User: The target is a globin domain-containing protein from Mandibulata: MTTLDESIQALENVDAFTAYLHQVGRSHTRVPGYKKEYFWRIQKPFLEAVSETLGDRYTENMETIYTVTIQFILETLVKGFEIGEKEKGV

The starting design is a 68-residue minibinder: PSLSFAKLLPLFPQIGPDAPPILKTPEGEDELKESFKPLIEELVEAKDGSGNDEETFIQLLKVLLRAI

A model of the two together, with the target as the first chain:
Amino acid sequence: MTTLDESIQALENVDAFTAYLHQVGRSHTRVPGYKKEYFWRIQKPFLEAVSETLGDRYTENMETIYTVTIQFILETLVKGFEIGEKEKGV
Amino acid sequence: PSLSFAKLLPLFPQIGPDAPPILKTPEGEDELKESFKPLIEELVEAKDGSGNDEETFIQLLKVLLRAI
Repeated sequence: MTTLDESIQALENVDAFTAYLHQVGRSHTRVPGYKKEYFWRIQKPFLEAVSETLGDRYTENMETIYTVTIQFILETLVKGFEIGEKEKGV
Repeated sequence: PSLSFAKLLPLFPQIGPDAPPILKTPEGEDELKESFKPLIEELVEAKDGSGNDEETFIQLLKVLLRAI
């Protein structure tokens, strides 16, 4: 009950989720040597690991949905990272 | 703050003083893929077969967030 409801409610609350992702991205500017390109490097190995692990369960429809959603998440993290870079530079 | 996204912060055990070496080079992508597989297996197996595609995806997002 709680886990599934909480997950659905989080997805429906896009503004709160976006704010969280911005904060996570922003916090990564505290890690010396972390670059915004590192967020993008996660996408391909993650999706390949999903495909290899799920095997026949991994459909073209799932691939499309996962790719789009993960791209949104990574873009939002990068935006938060860029905000944090500006704050450190100032 | 009742649905605390602070619960998601402990899912990032690799937030340390330096970026994980695995992210610093293209060669690390294969190692990153291999490190994801057991986490994905554990989350999918823990949900057994009751989860649909949406529930599976949410669990996979947790794996992704842990890598960031």

How does it sit?

Model: The binder's first helix lies along target Ala16 to His28, its second against target Ile42 to Thr53, and its third against target Phe46, Tyr66 and Ile73. The interface is largely hydrophobic, with salt bridges from binder Lys33 and Lys37 to target glutamates. All structures and binding effects here are computed predictions, not measurements.

User: What does Ser4Thr do in the first round?

Model: It ranks about level with the start, which stays the running best. The pose shifts, but binder residue 4 only goes from no stable contact to grazing target Thr69.

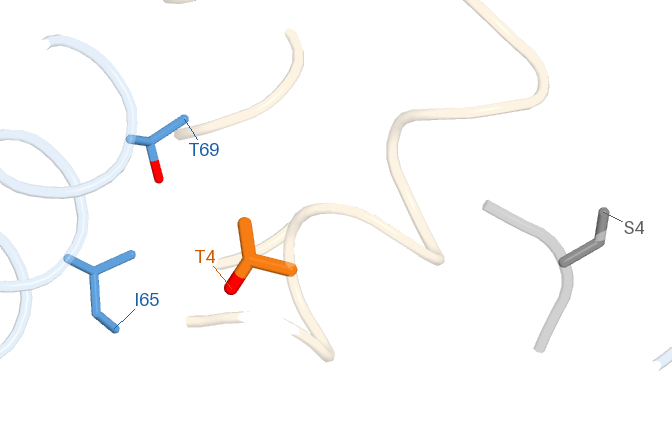
Ser4Thr near target Ile65 and Thr69, with the old binder overlaid on the new pose, the old side chain gray, the new orange and target residues blue. Throughout, dashed lines are the polar contacts of just the one model drawn; the text follows the consensus of the predictions, so the two can differ.

User: And Pro10Arg+Gly16Ile+Glu27Asp?

Model: This scores above the start and becomes the running best. Binder Gly16 only brushed target Val31, whereas Ile16 packs against target Phe17 and Tyr20, aromatic rings that suit a branched hydrocarbon. Binder Arg10 grazes target Asn13, and position 27 still has no stable contact. The pose shifts, bringing binder Leu3 onto target Asn61 and Ile65. Ile16 is a plausible contributor, though this round doesn't isolate it.

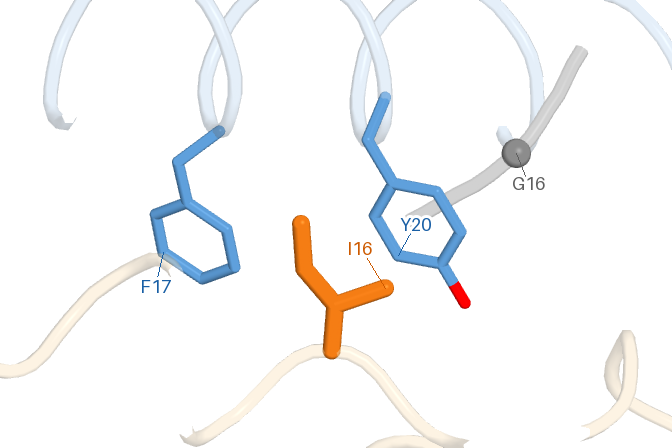
Gly16Ile with target Phe17 and Tyr20, the old binder overlaid on the new pose.

User: What about Lys24Val+Ile40Phe+Asp53Trp?

Model: It ranks far below the running best, and no reliable pose emerges. Binder Ile40 had nestled against target Ala49, Val50 and Thr53, while the other two were peripheral. Larger rings might crowd the interface, but the cause is unresolved.

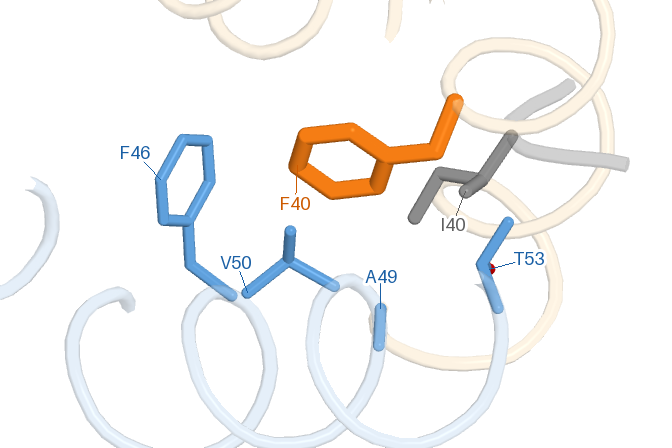
Ile40Phe with target Phe46, Ala49, Val50 and Thr53.

User: How does Pro26Leu+Thr56Ile+Leu60Val fare?

Model: The modelled interaction gets stronger, and all three are carried forward. Binder Leu26 keeps proline's contacts with target Tyr34 and Tyr38 but leaves Arg41, while binder Thr25 gains a hydrogen bond to target Tyr34. Binder residue 56 goes from grazing target Tyr66 to packing against Arg57. Binder Val60 trades target Val50 for Phe46 and keeps Tyr66. Hydrophobic side chains plausibly suit these aromatic surfaces, but credit can't be divided.

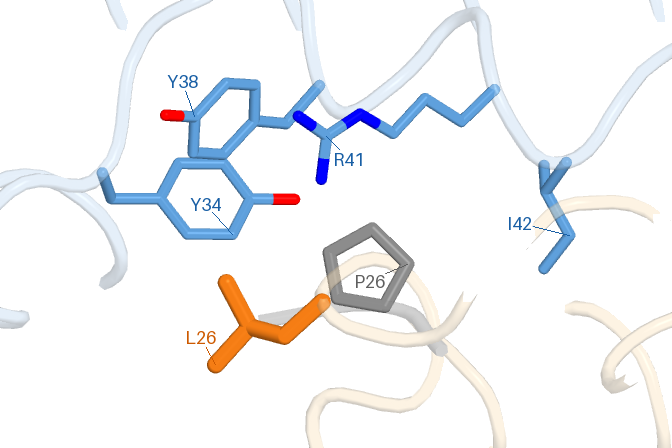
Pro26Leu with target Tyr34, Tyr38, Arg41 and Ile42.

User: Next is Phe5Tyr+Ile40Leu+Leu64Ile.

Model: That scores below the running best. Binder Phe5 packed against target Thr64 and Val68, but Tyr5 only skims Val68. Binder Leu40 loses target Phe46, and binder Ile64 loses target Ile70 and Ile73. Each conservative replacement sheds packing, so none can be singled out.

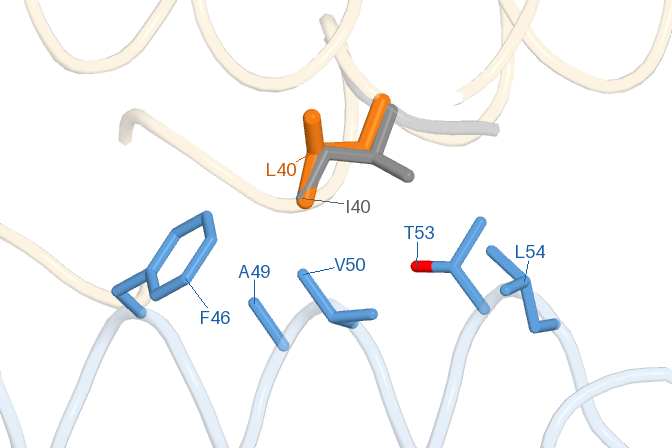
Ile40Leu with target Phe46, Ala49, Val50, Thr53 and Leu54.

User: What happens with Pro1Val+Phe5Val+Phe57Lys?

Model: The modelled interaction gets much weaker. Binder Phe57 covered target Ile65, Tyr66 and Thr69; Lys57 contacts target Met62 and Tyr66, with a backbone hydrogen bond to the latter. A charged chain may be a poor substitute for a ring there. However, binder Val1 also loses target Asn61, binder Val5 trades target Thr64 for Thr69 and Phe72, and binder Leu3 loses its hold.

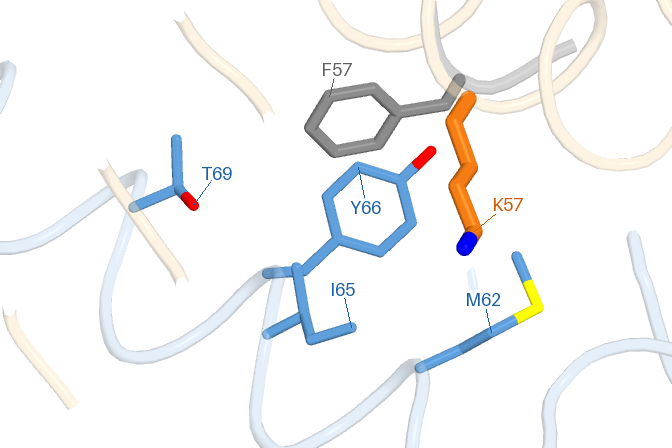
Phe57Lys with target Met62, Ile65, Tyr66 and Thr69.

User: And Pro1Gln+Leu3Phe+Leu32Ala?

Model: It ranks lower. Binder Gln1 loses proline's contact with target Asn61, and binder Phe3 keeps target Met62 and Ile65 but loses the backbone hydrogen bond to Asn61. Binder Ala32 still touches target Pro45, yet binder Thr25 loses its hydrogen bonds. Either loosened region could be responsible.

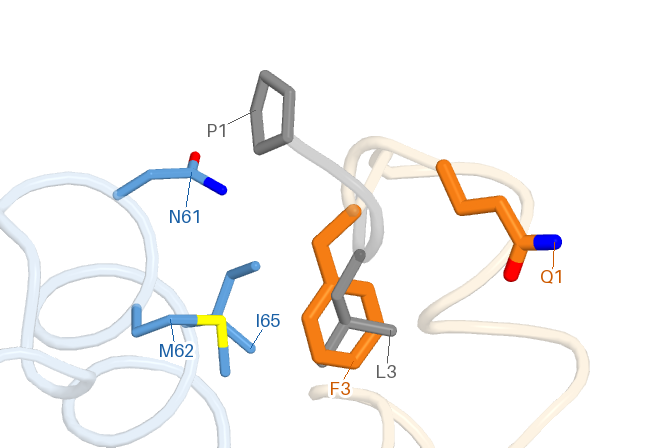
Leu3Phe and Pro1Gln with target Asn61, Met62 and Ile65.

User: What does Lys33Ala do?

Model: It scores below the running best. Binder Lys33 lay against target Pro45 and Glu48 and formed salt bridges with Glu48 and Glu52. Alanine only grazes Pro45, so it is probably too short for this surface.

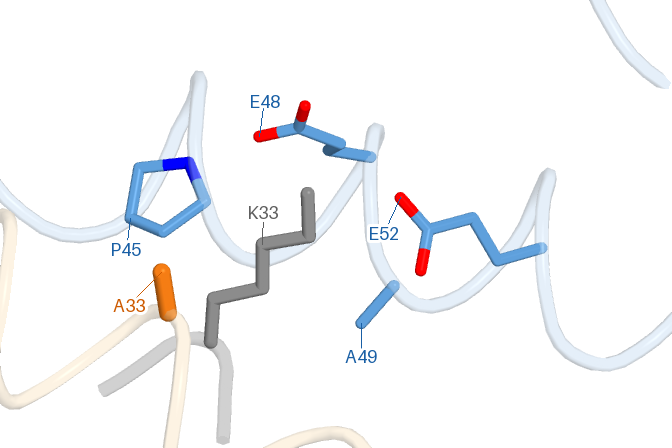
Lys33Ala with target Pro45, Glu48, Ala49 and Glu52.

User: And Ile16Gly?

Model: The design ranks far lower. Restoring glycine removes the packing against target Phe17 and Tyr20, and binder Leu3 also loses its contacts. This lone replacement shows that binder Ile16 matters to the prediction, perhaps by anchoring the whole N-terminal segment.

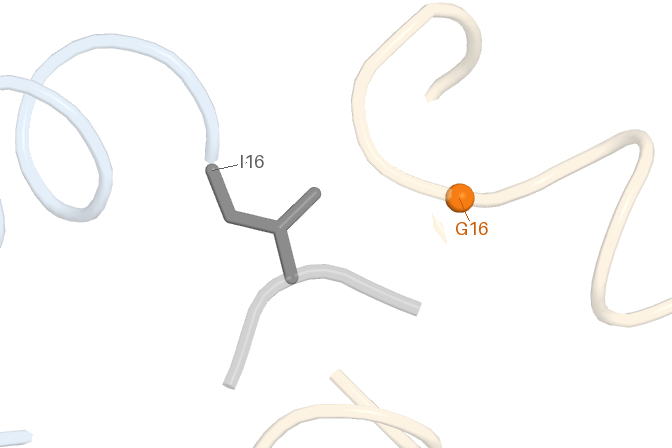
Ile16Gly, with the old binder overlaid on the new pose and no target residue close enough to draw.

User: How about Lys33Met+Leu64Glu+Ala67Tyr?

Model: The ranking is essentially unchanged, so the running best stays. Binder Met33 loses the salt bridges but keeps target Pro45 and Glu48, suggesting that length may matter more than charge. Binder Glu64 keeps target Ile42, Phe46 and Ile70 but loses Ile73; the contacts don't explain why a charge is tolerated there. Binder Tyr67, like alanine, only brushes target Ile42.

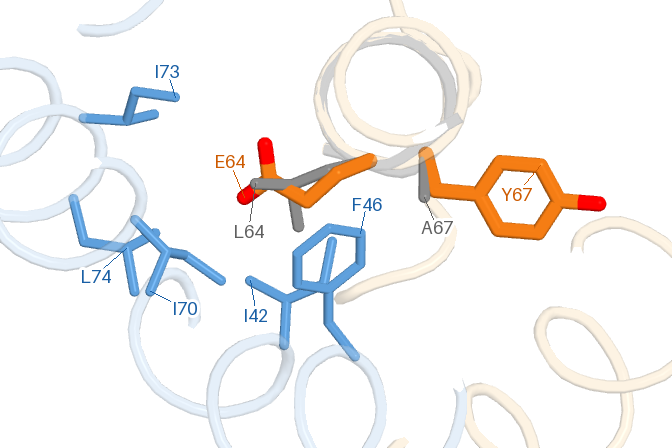
Leu64Glu and Ala67Tyr with target Ile42, Phe46, Ile70, Ile73 and Leu74.

User: What comes of Phe12Met+Gly51Glu+Ile56Asp?

Model: It scores about the same and isn't kept. Binder Met12 preserves phenylalanine's contacts with target Val14, Phe17 and Phe72. Binder residue 51 loses its light touch on target Arg57, while binder Asp56 swaps packing on that arginine for a salt bridge. Binder Asp53 pairs with it too, without net benefit.

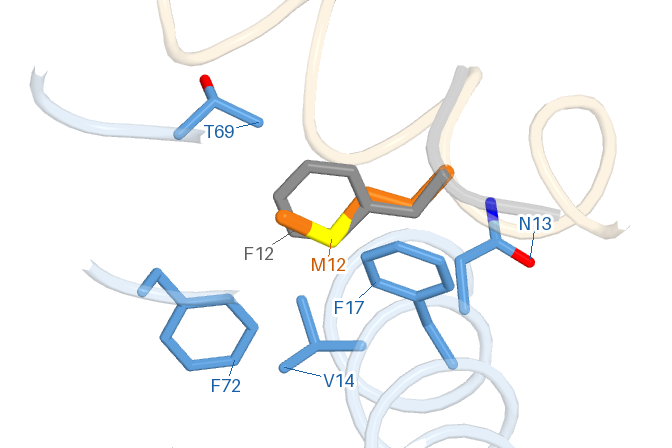
Phe12Met with target Asn13, Val14, Phe17, Thr69 and Phe72.

User: And Phe12Leu+Asp18Lys+Glu29Pro?

Model: The modelled interaction holds about steady, and the running best remains. Binder Leu12 keeps target Val14 and Phe17, trading Phe72 for Asn13, so a ring seems optional. Binder position 18 has no stable contact either way, and binder Pro29 only skims target Pro45, where glutamate packed.

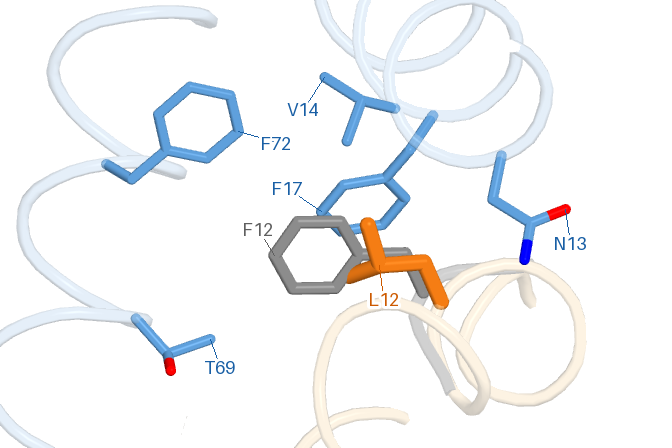
Phe12Leu with target Asn13, Val14, Phe17, Thr69 and Phe72.

User: What about Ser4Thr+Leu23Ile+Val60Tyr?

Model: This ranks lower. Binder Tyr60 keeps target Tyr66 but leaves Phe46 for Val50 and Leu54, while binder Ile40 loses target Val50, possibly through crowding. Binder Ile23 also exchanges target His28 and Val31 for Tyr34, which could contribute. Binder residue 4 still just grazes target Ile65.

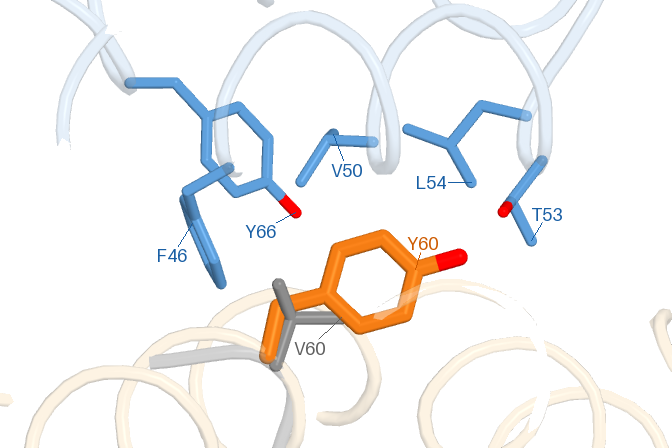
Val60Tyr with target Phe46, Val50, Thr53, Leu54 and Tyr66.

User: What does Leu64Val do?

Model: It ranks about level and is set aside. Binder Val64 keeps target Phe46 but loses Ile42, Ile70 and Ile73. Leucine's extra reach appears dispensable, perhaps offset by new contacts from the binder's second helix to target Arg41 and Pro45.

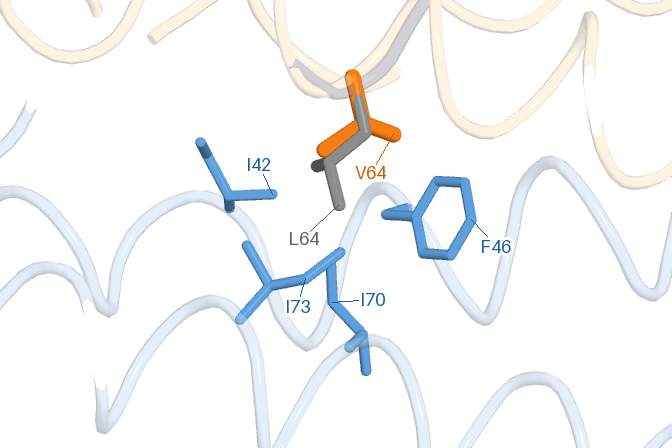
Leu64Val with target Ile42, Phe46, Ile70 and Ile73.

User: And Leu32Phe+Lys37His+Leu64Ser?

Model: It scores far below the running best, with no trustworthy pose. Binder Leu32 had touched target Pro45, binder Lys37 had packed against target Ala49 and paired with Glu52, and binder Leu64 had met the hydrophobic patch around target Phe46. Histidine is shorter than lysine and mostly neutral, and serine is small and polar, but no single cause can be identified.

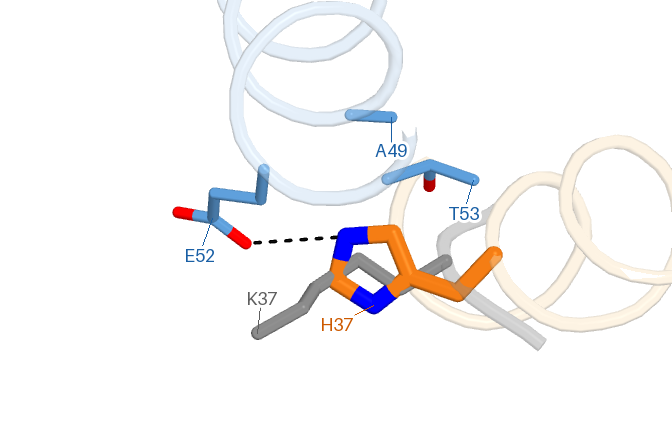
Lys37His with target Ala49, Glu52 and Thr53.

User: What happens with Leu61Met?

Model: The modelled interaction gets stronger, making this the running best. Binder Met61 keeps leucine's contacts with target Thr69 and Ile70 and adds Tyr66, although binder Leu64 loses target Ile73. Methionine's longer, flexible chain probably reaches the ring more easily.

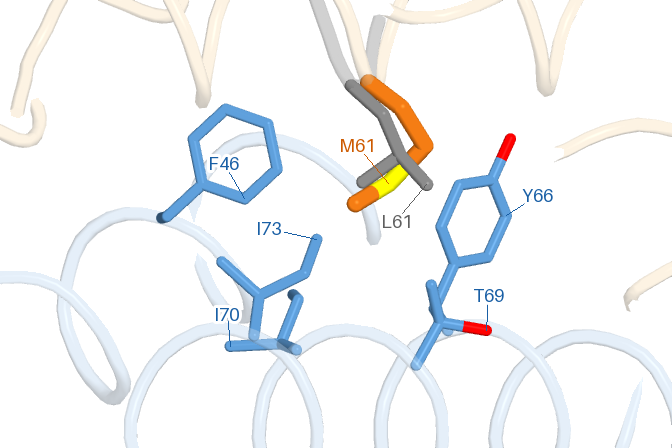
Leu61Met with target Phe46, Tyr66, Thr69, Ile70 and Ile73.

User: Which design is best overall, and what does this target want?

Model: The best carries Pro10Arg+Gly16Ile+Pro26Leu+Glu27Asp+Thr56Ile+Leu60Val+Leu61Met and ranks far above the start, with a confidently predicted interface: PSLSFAKLLRLFPQIIPDAPPILKTLDGEDELKESFKPLIEELVEAKDGSGNDEEIFIQVMKVLLRAI

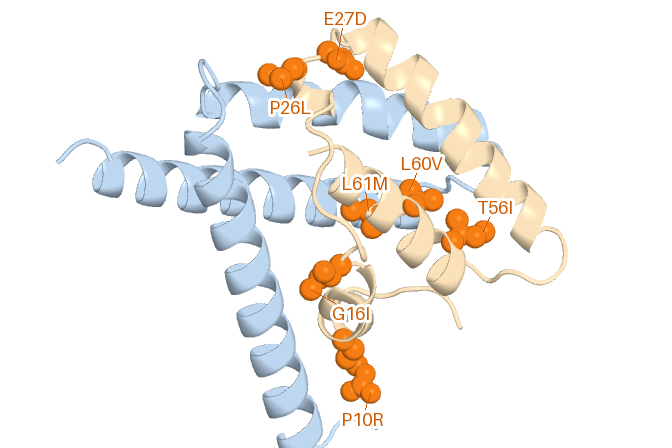
The final complex, target pale blue and binder pale orange, with side chains that differ from the start as orange spheres.

The predictions favor isoleucine at binder position 16 against target Phe17 and Tyr20, methionine at 61 against target Tyr66, Thr69 and Ile70, and a long side chain at 33 beside target Pro45 and Glu48. Single replacements support these three.

Less directly, they favor keeping binder Ile40 and Val60 against target Phe46, binder Phe57 over target Ile65 and Tyr66, binder Leu26 by target Tyr34 and Tyr38, binder Leu3 near target Asn61, and binder Lys37 opposite target Glu52. Binder position 12 accepts several hydrophobic side chains, and 64 tolerates valine.

They disfavor glycine at binder position 16 and alanine at 33. Bulky rings at 40 or 60 and lysine at 57 also look risky, though each appears only alongside other replacements.